The target is an HxlR family transcriptional regulator from the Bacteroidota/Chlorobiota group.

Target sequence: MEQITDTSIDFRACPVRNVLGRFSDKWSMLVLMGIHESKTGILRFSDLKRRIPDCSQKMLSQTLKNLERNHLVNRRQYPEVPPRVEYSLTDTGKSLMPPVNALVEWALDHFNDVVGNS

Starting minibinder sequence: PSAAERFRENLKENGVDSLLTSAIYFRIMTGKLSEQTIRRIFRFLERQGNEEGIRLFRMVVEELRSQ

Here is the predicted structure of the unmutated complex.
């Protein structure tokens, strides 16, 4: 009988693959970085669409829903006409950004080694 | 288009992954580029042989430093 705990990882599951699968797609990463790298850490849907113009409105909406479901993004609606909706990172989402930033820096240094000689 | 947007397009045209391109672009737009990262980006562009990218990024850095 198997018991899984978050603090004693190391037997049957690959926690890295399980966690990375929740946000490693292109659009999820772009949304997380877009919010994190904003001046206030808070963006509206239209701000995100402007920052990620290649992402369709439908895909952006789906991506935000998934990130909220996975506890990486907060969604807050303010009573206005029309309603104002804002997105920000949760504490968990914020804690993910240092490893992501380190990977970006690594990629800058090693891109040619991985993809081939420049 | 702004120097930053021209640089973003230059990276895409030179085969830079969209995730890396956007990571750089977002940092430009918020002014969150450390000197170390700026040096890494120049080195990256030099290794690509991307002379136009170097020119555009120099313009971007100059604009950021003047703010």
């Amino acid at each position: 009988m198997e018991q899984i705990t978050d603090t004693s990882i190391d037997f049957r599951a690959c926690p890295v693959r399980n966690v990375l699968g929740r946000f490693s797609d292109k659009w999820s990463m772009l949304v997380l970085m877009g919010i994190h790298e904003s001046k206030t850490g808070i963006l509206r849907f239209s701000d995100l669409k402007r920052r990620i113009p290649d992402c369709s409105q439908k895909m952006l909406s789906q991506t935000l829903k998934n990130l909220e479901r996975n506890h990486l993004v907060n969604r807050r609606q303010y009573p206005e006409v029309p309603p104002r909706v804002e997105y920000s990172l949760t504490d968990t989402g914020k804690s993910l950004m240092p490893p992501v930033n380190a990977l970006v820096e690594w990629a800058l240094d090693h891109f040619n080694d991985v993809v081939g000689n420049s | 288009p702004s120097a930053a947007e021209r640089f973003r397009e230059n990276l895409k045209e030179n085969g830079v992954d969209s995730l890396l391109t956007s990571a750089i672009y977002f940092r430009i737009m918020t002014g969150k580029l450390s000197e170390q990262t700026i040096r890494r980006i120049f080195r990256f562009l030099e290794r690509q042989g991307n002379e136009e990218g170097i020119r555009l990024f120099r313009m971007v850095v100059e604009e950021l430093r003047s703010q």

All structures and binding changes described here are computed predictions, not laboratory measurements.

## Mutant 1: T37Y/R40N

T37Y/R40N, in the binder's third helix, is predicted to impair binding. In the starting sequence, Thr37 hydrogen-bonds to target Glu105, and Arg40 forms salt bridges with target Glu105 and Asp109. Losing the charge beside this acidic patch is a plausible cause, but the mutant has no reliable model and the two effects can't be separated.

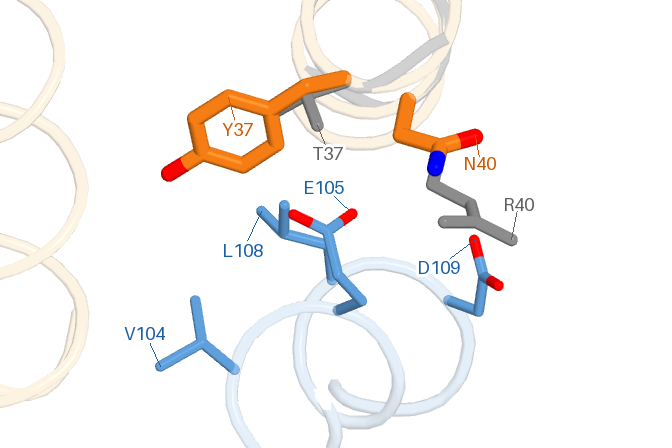
T37Y/R40N overlaid on the starting pose, with old side chains gray, new ones orange, and target Val104, Glu105, Leu108 and Asp109 blue. Each close-up shows one of several predicted models, with close polar atoms joined by dashes; a bond that most other predictions lack is treated as absent in the text.

## Mutant 2: S22F

With S22F, computed binding goes down. Ser22, in the binder's second helix, only grazes target Leu30. A phenyl ring may be too bulky there, though its placement is uncertain.

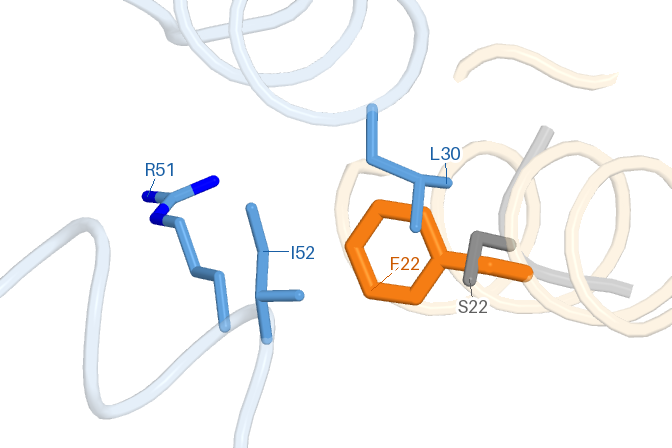
S22F beside target Leu30, Arg51 and Ile52.

## Mutant 3: I41F/Q48N

For I41F/Q48N, predicted affinity is lower. On the third helix, Ile41 rests against target Leu108, while Gln48 hardly reaches target Asn112. The ring could disturb a close aliphatic fit, but neither substitution is tested alone.

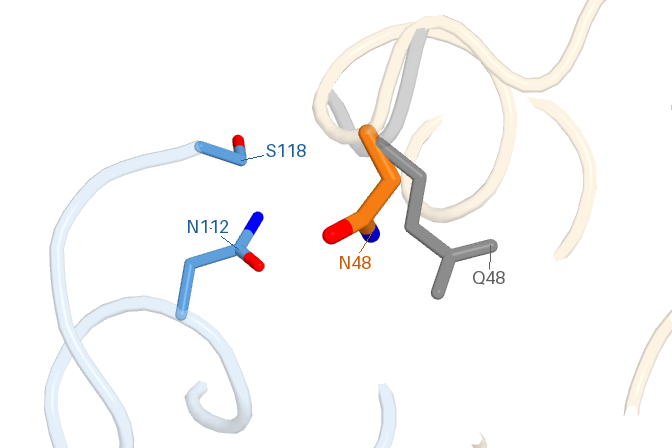
Q48N overlaid on the starting pose, near target Asn112 and Ser118.

## Mutant 4: R27Q

R27Q lowers predicted affinity. From the second helix, Arg27 hydrogen-bonds to target Asn101 and pairs with target Glu105. Glutamine can donate hydrogen bonds but cannot form a salt bridge, so arginine's charge or reach probably matters.

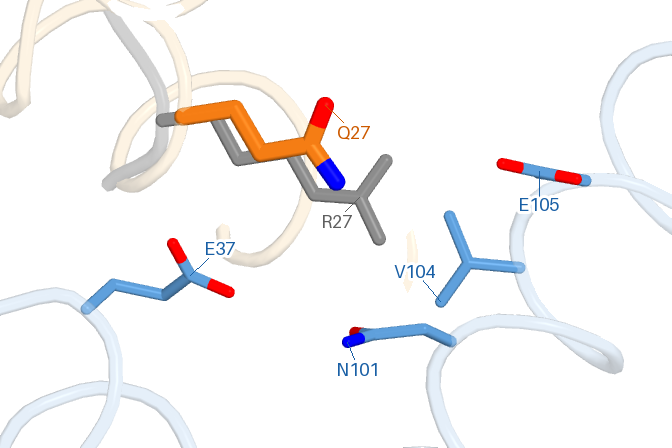
R27Q with target Glu37, Asn101, Val104 and Glu105.

## Mutant 5: R40L

R40L is predicted to impair binding. Leucine could in principle keep arginine's contact with target Leu108, but not its salt bridges to target Glu105 and Asp109. The bound arrangement is unresolved, yet the result suggests that nonpolar contact alone isn't enough here.

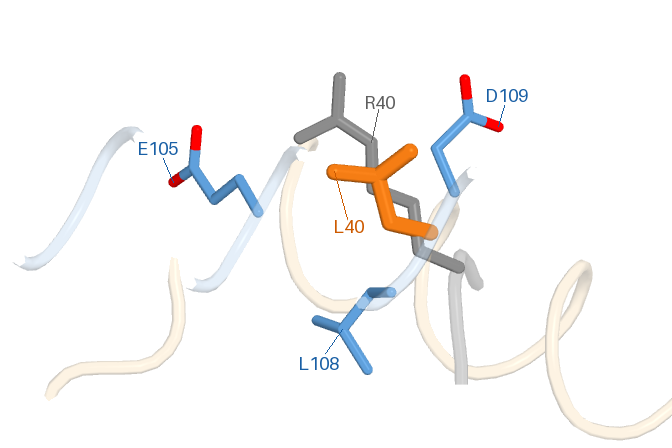
R40L with target Glu105, Leu108 and Asp109.

## Mutant 6: I24K/M29S

I24K/M29S sends computed binding sharply down. Both positions are in the second helix, where Ile24 lies against target Leu108 and Met29 makes no consistent target contact. Burying a charge against a leucine is the likelier problem, although a contribution from M29S can't be excluded.

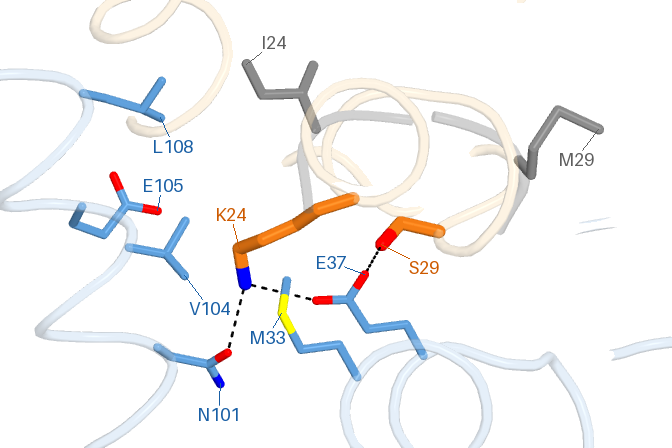
I24K/M29S with target residues including Met33, Val104 and Leu108.

## Mutant 7: F26T/R27F

With F26T/R27F, predicted affinity is lower. Binder Phe26 covers target Leu30, Met33, Gly34, Glu37 and Arg51. Threonine offers much less nonpolar surface, and phenylalanine at 27 cannot replace arginine's polar bonds. Either loss could be responsible.

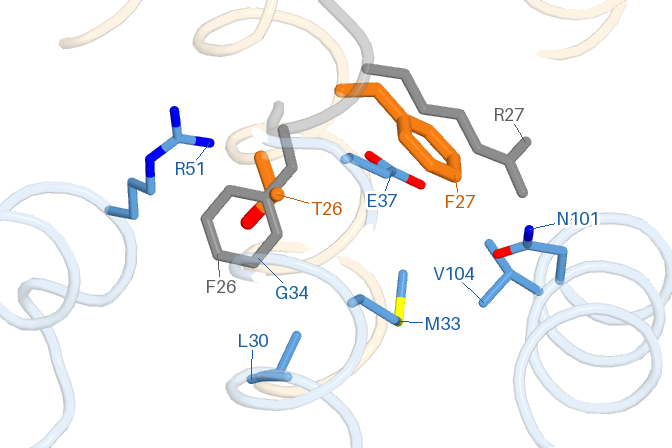
F26T/R27F with target residues including Leu30, Met33, Glu37 and Asn101.

## Mutant 8: F26I

F26I is predicted to improve binding. Ile26 keeps target Leu30 and Met33 and reaches Ile52, while the ring's contacts with Gly34, Glu37 and Arg51 drop away. Elsewhere, binder Arg8 trades a hydrogen bond to the target's Arg51 backbone for a salt bridge with Asp54. Binder Tyr25 meets target Pro53, and binder Arg27 pairs with target Glu37.

A compact, branched hydrophobe may let the helix settle better against this surface. The F26I mutant becomes the parent sequence, the basis for comparison.

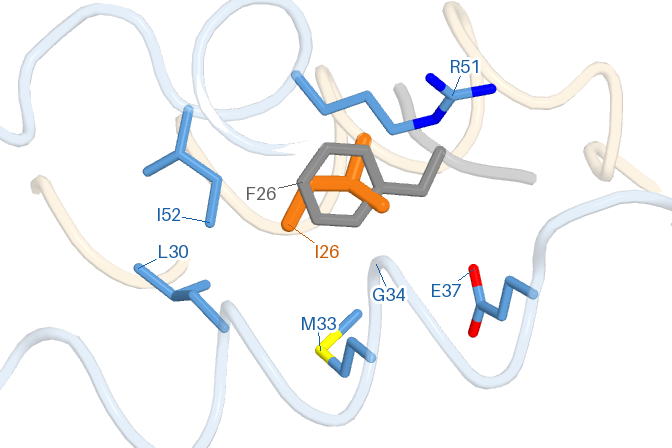
F26I among target Leu30, Met33, Gly34, Glu37, Arg51 and Ile52.

## Mutant 9: R27A

R27A makes predicted affinity much lower. In the parent sequence, Arg27 links target Glu37, Asn101 and Glu105. A methyl group can neither span these residues nor complement the acids, which probably explains the large loss.

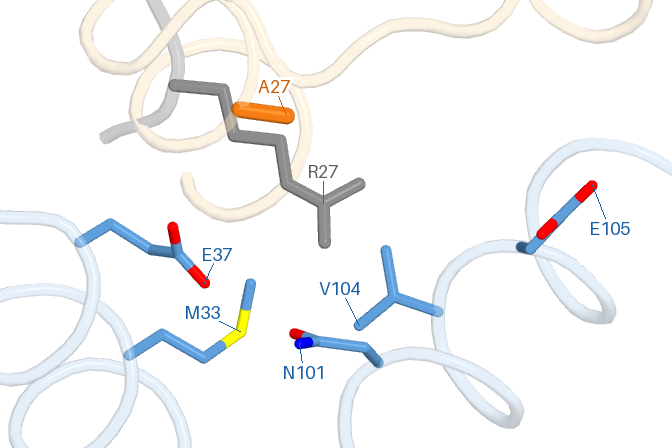
R27A with target Met33, Glu37, Asn101, Val104 and Glu105.

## Mutant 10: K32I

K32I leaves computed binding essentially unchanged. Lys32, in a binder loop, just brushes target Glu37. Isoleucine makes fuller contact with it, to no evident benefit, so the parent sequence keeps lysine.

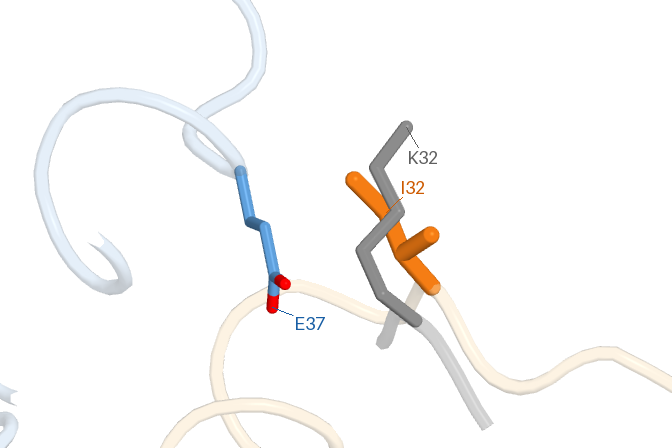
K32I next to target Glu37.

## Mutant 11: L19D

With L19D, computed binding goes down. Leu19, early in the second helix, sits against target Lys26 and Leu30. Aspartate might seem a match for the lysine, but stripping water from a carboxylate beside Leu30 probably costs more than it returns.

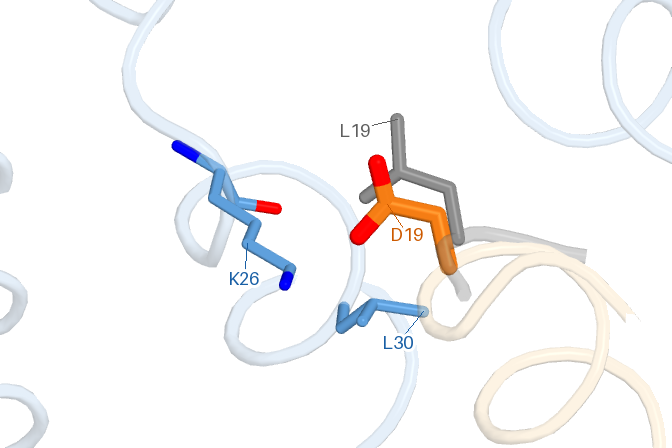
L19D near target Lys26 and Leu30.

## Mutant 12: L19F

L19F is predicted to improve binding greatly. Phe19 retains target Lys26 and Leu30 and extends to Met29 and Val104. The ring appears to fill a hydrophobic space that leucine only partly occupies, which also fits the aspartate result. L19F joins F26I in the parent sequence.

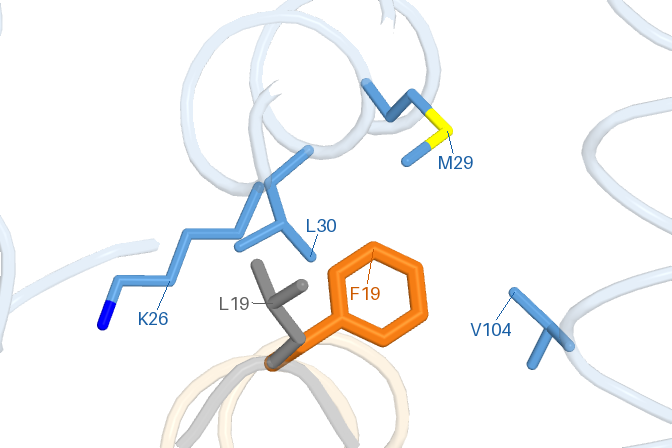
L19F with target Lys26, Met29, Leu30 and Val104.

## Mutant 13: S66N

After S66N, predicted affinity is about the same. Neither serine nor asparagine engages the target consistently from this spot in the fourth helix, and the substitution isn't kept.

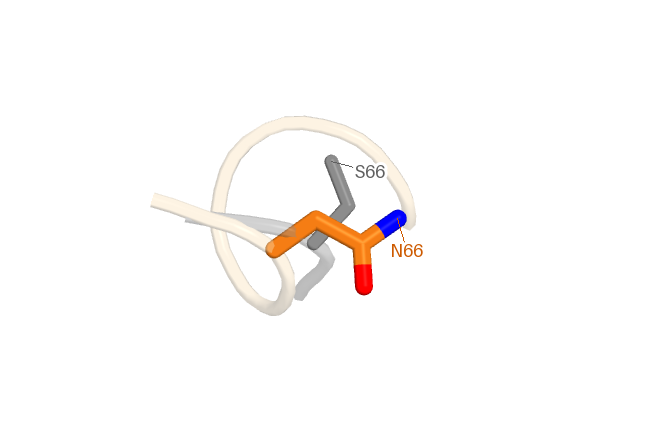
S66N, with no target residue close enough to show.

## Mutant 14: T30A

With T30A, computed binding goes up. Ala30, in the second helix, touches target Glu37 as threonine did, but its neighbors adjust. Binder Ile26 now contacts Glu37, and binder Lys32 hydrogen-bonds to that residue's backbone. Binder Arg27 gives up its Glu37 salt bridge and meets target Val104, while Ile26 loses a contact with target Arg51.

The smaller side chain may allow a closer approach around Glu37. T30A is carried forward.

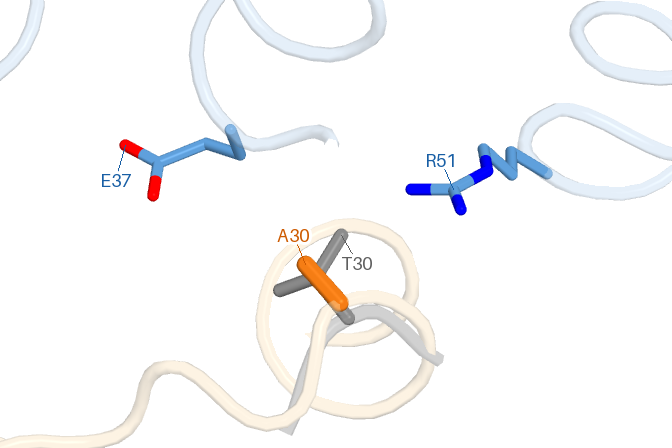
T30A with target Glu37 and Arg51.

## Mutant 15: S18Y/F44L

For S18Y/F44L, predicted affinity is higher. Ser18, in the second helix, offers just a hydrogen bond to target Lys26, whereas Tyr18 bonds to that residue's backbone and lies against target Lys26, Trp27 and Leu30. On the third helix, Leu44 preserves the contact with target Phe111 and adds a backbone hydrogen bond to target Asn112. Binder Val16 also reaches Phe111 and Ile26 meets target Gly34, while binder Phe19 leaves Lys26.

Tyrosine's added surface is an appealing explanation, but neither substitution is isolated. Both enter the parent sequence.

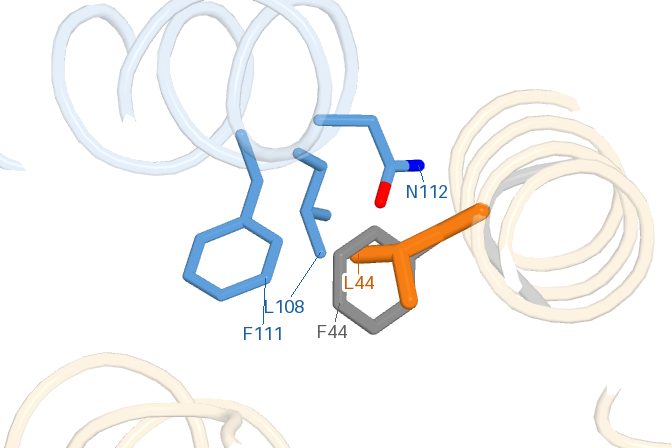
F44L with target Leu108, Phe111 and Asn112.

## Mutant 16: I26M

I26M is predicted to impair binding. Met26 keeps target Leu30, Met33, Gly34 and Ile52 but loses Glu37. Binder Ala23 parts from target Met33 and Val104, and binder Tyr25 from target Arg51, although Arg27 regains its salt bridge to Glu37. The longer side chain may prop the helix away, as phenylalanine perhaps does. Ile26 stays.

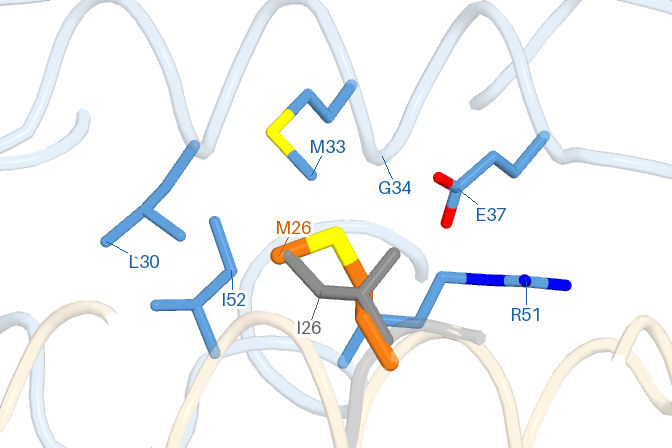
I26M among target Leu30, Met33, Gly34, Glu37, Arg51 and Ile52.

## Mutant 17: A23M/R27K

With A23M/R27K, computed binding goes down. Met23 adds target Leu30 to alanine's contacts with Met33 and Val104. Lys27 still hydrogen-bonds to target Asn101, but pairs with Glu37 instead of Glu105 and loses Val104. Crowding at 23 or the redirected charge at 27 could be responsible, and neither substitution is kept.

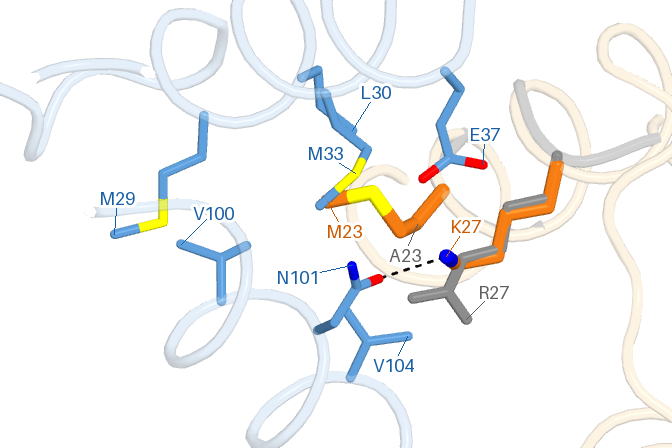
A23M/R27K with target residues including Leu30, Met33, Glu37, Asn101 and Val104.

## What the predictions favor

The best design carries S18Y/L19F/F26I/T30A/F44L, and its predicted affinity is much higher than that of the starting sequence.

Final sequence: PSAAERFRENLKENGVDYFLTSAIYIRIMAGKLSEQTIRRIFRLLERQGNEEGIRLFRMVVEELRSQ

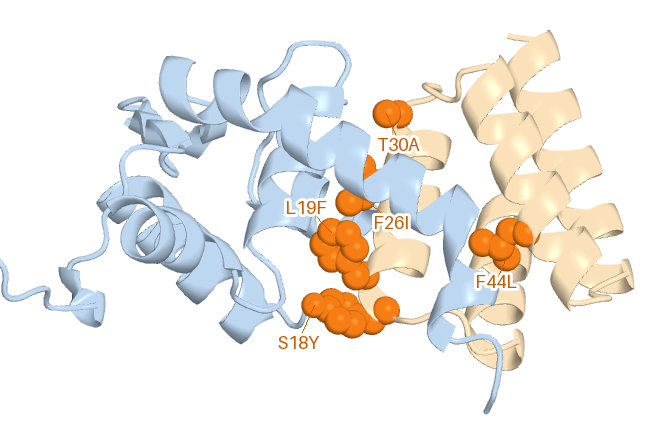
The final complex, with the target pale blue, the binder pale orange and the substituted side chains as orange spheres.

The predictions favor a largely hydrophobic second helix facing target Met29, Leu30, Met33 and Val104, with size matched to each position: aromatic Phe19, compact, branched Ile26, and small residues at 22, 30 and possibly 23. Binder Leu20, Ile24 and Ile41 cover target Leu108. Tyr18 and Leu44, favored as a pair, reach target Trp27 and Phe111 respectively.

Around this core, the models favor positive charge: binder Arg27 toward target Asn101 and Glu105, and binder Arg40 toward Glu105 and Asp109. Binder Arg8 and Lys12 pair with target Asp54, and Arg47 with target Asp113, though these positions are untested.

The predictions argue against replacing binder Arg27 or Arg40, placing charge at 19 or probably 24, putting a large ring at 22, and using phenylalanine or methionine at 26.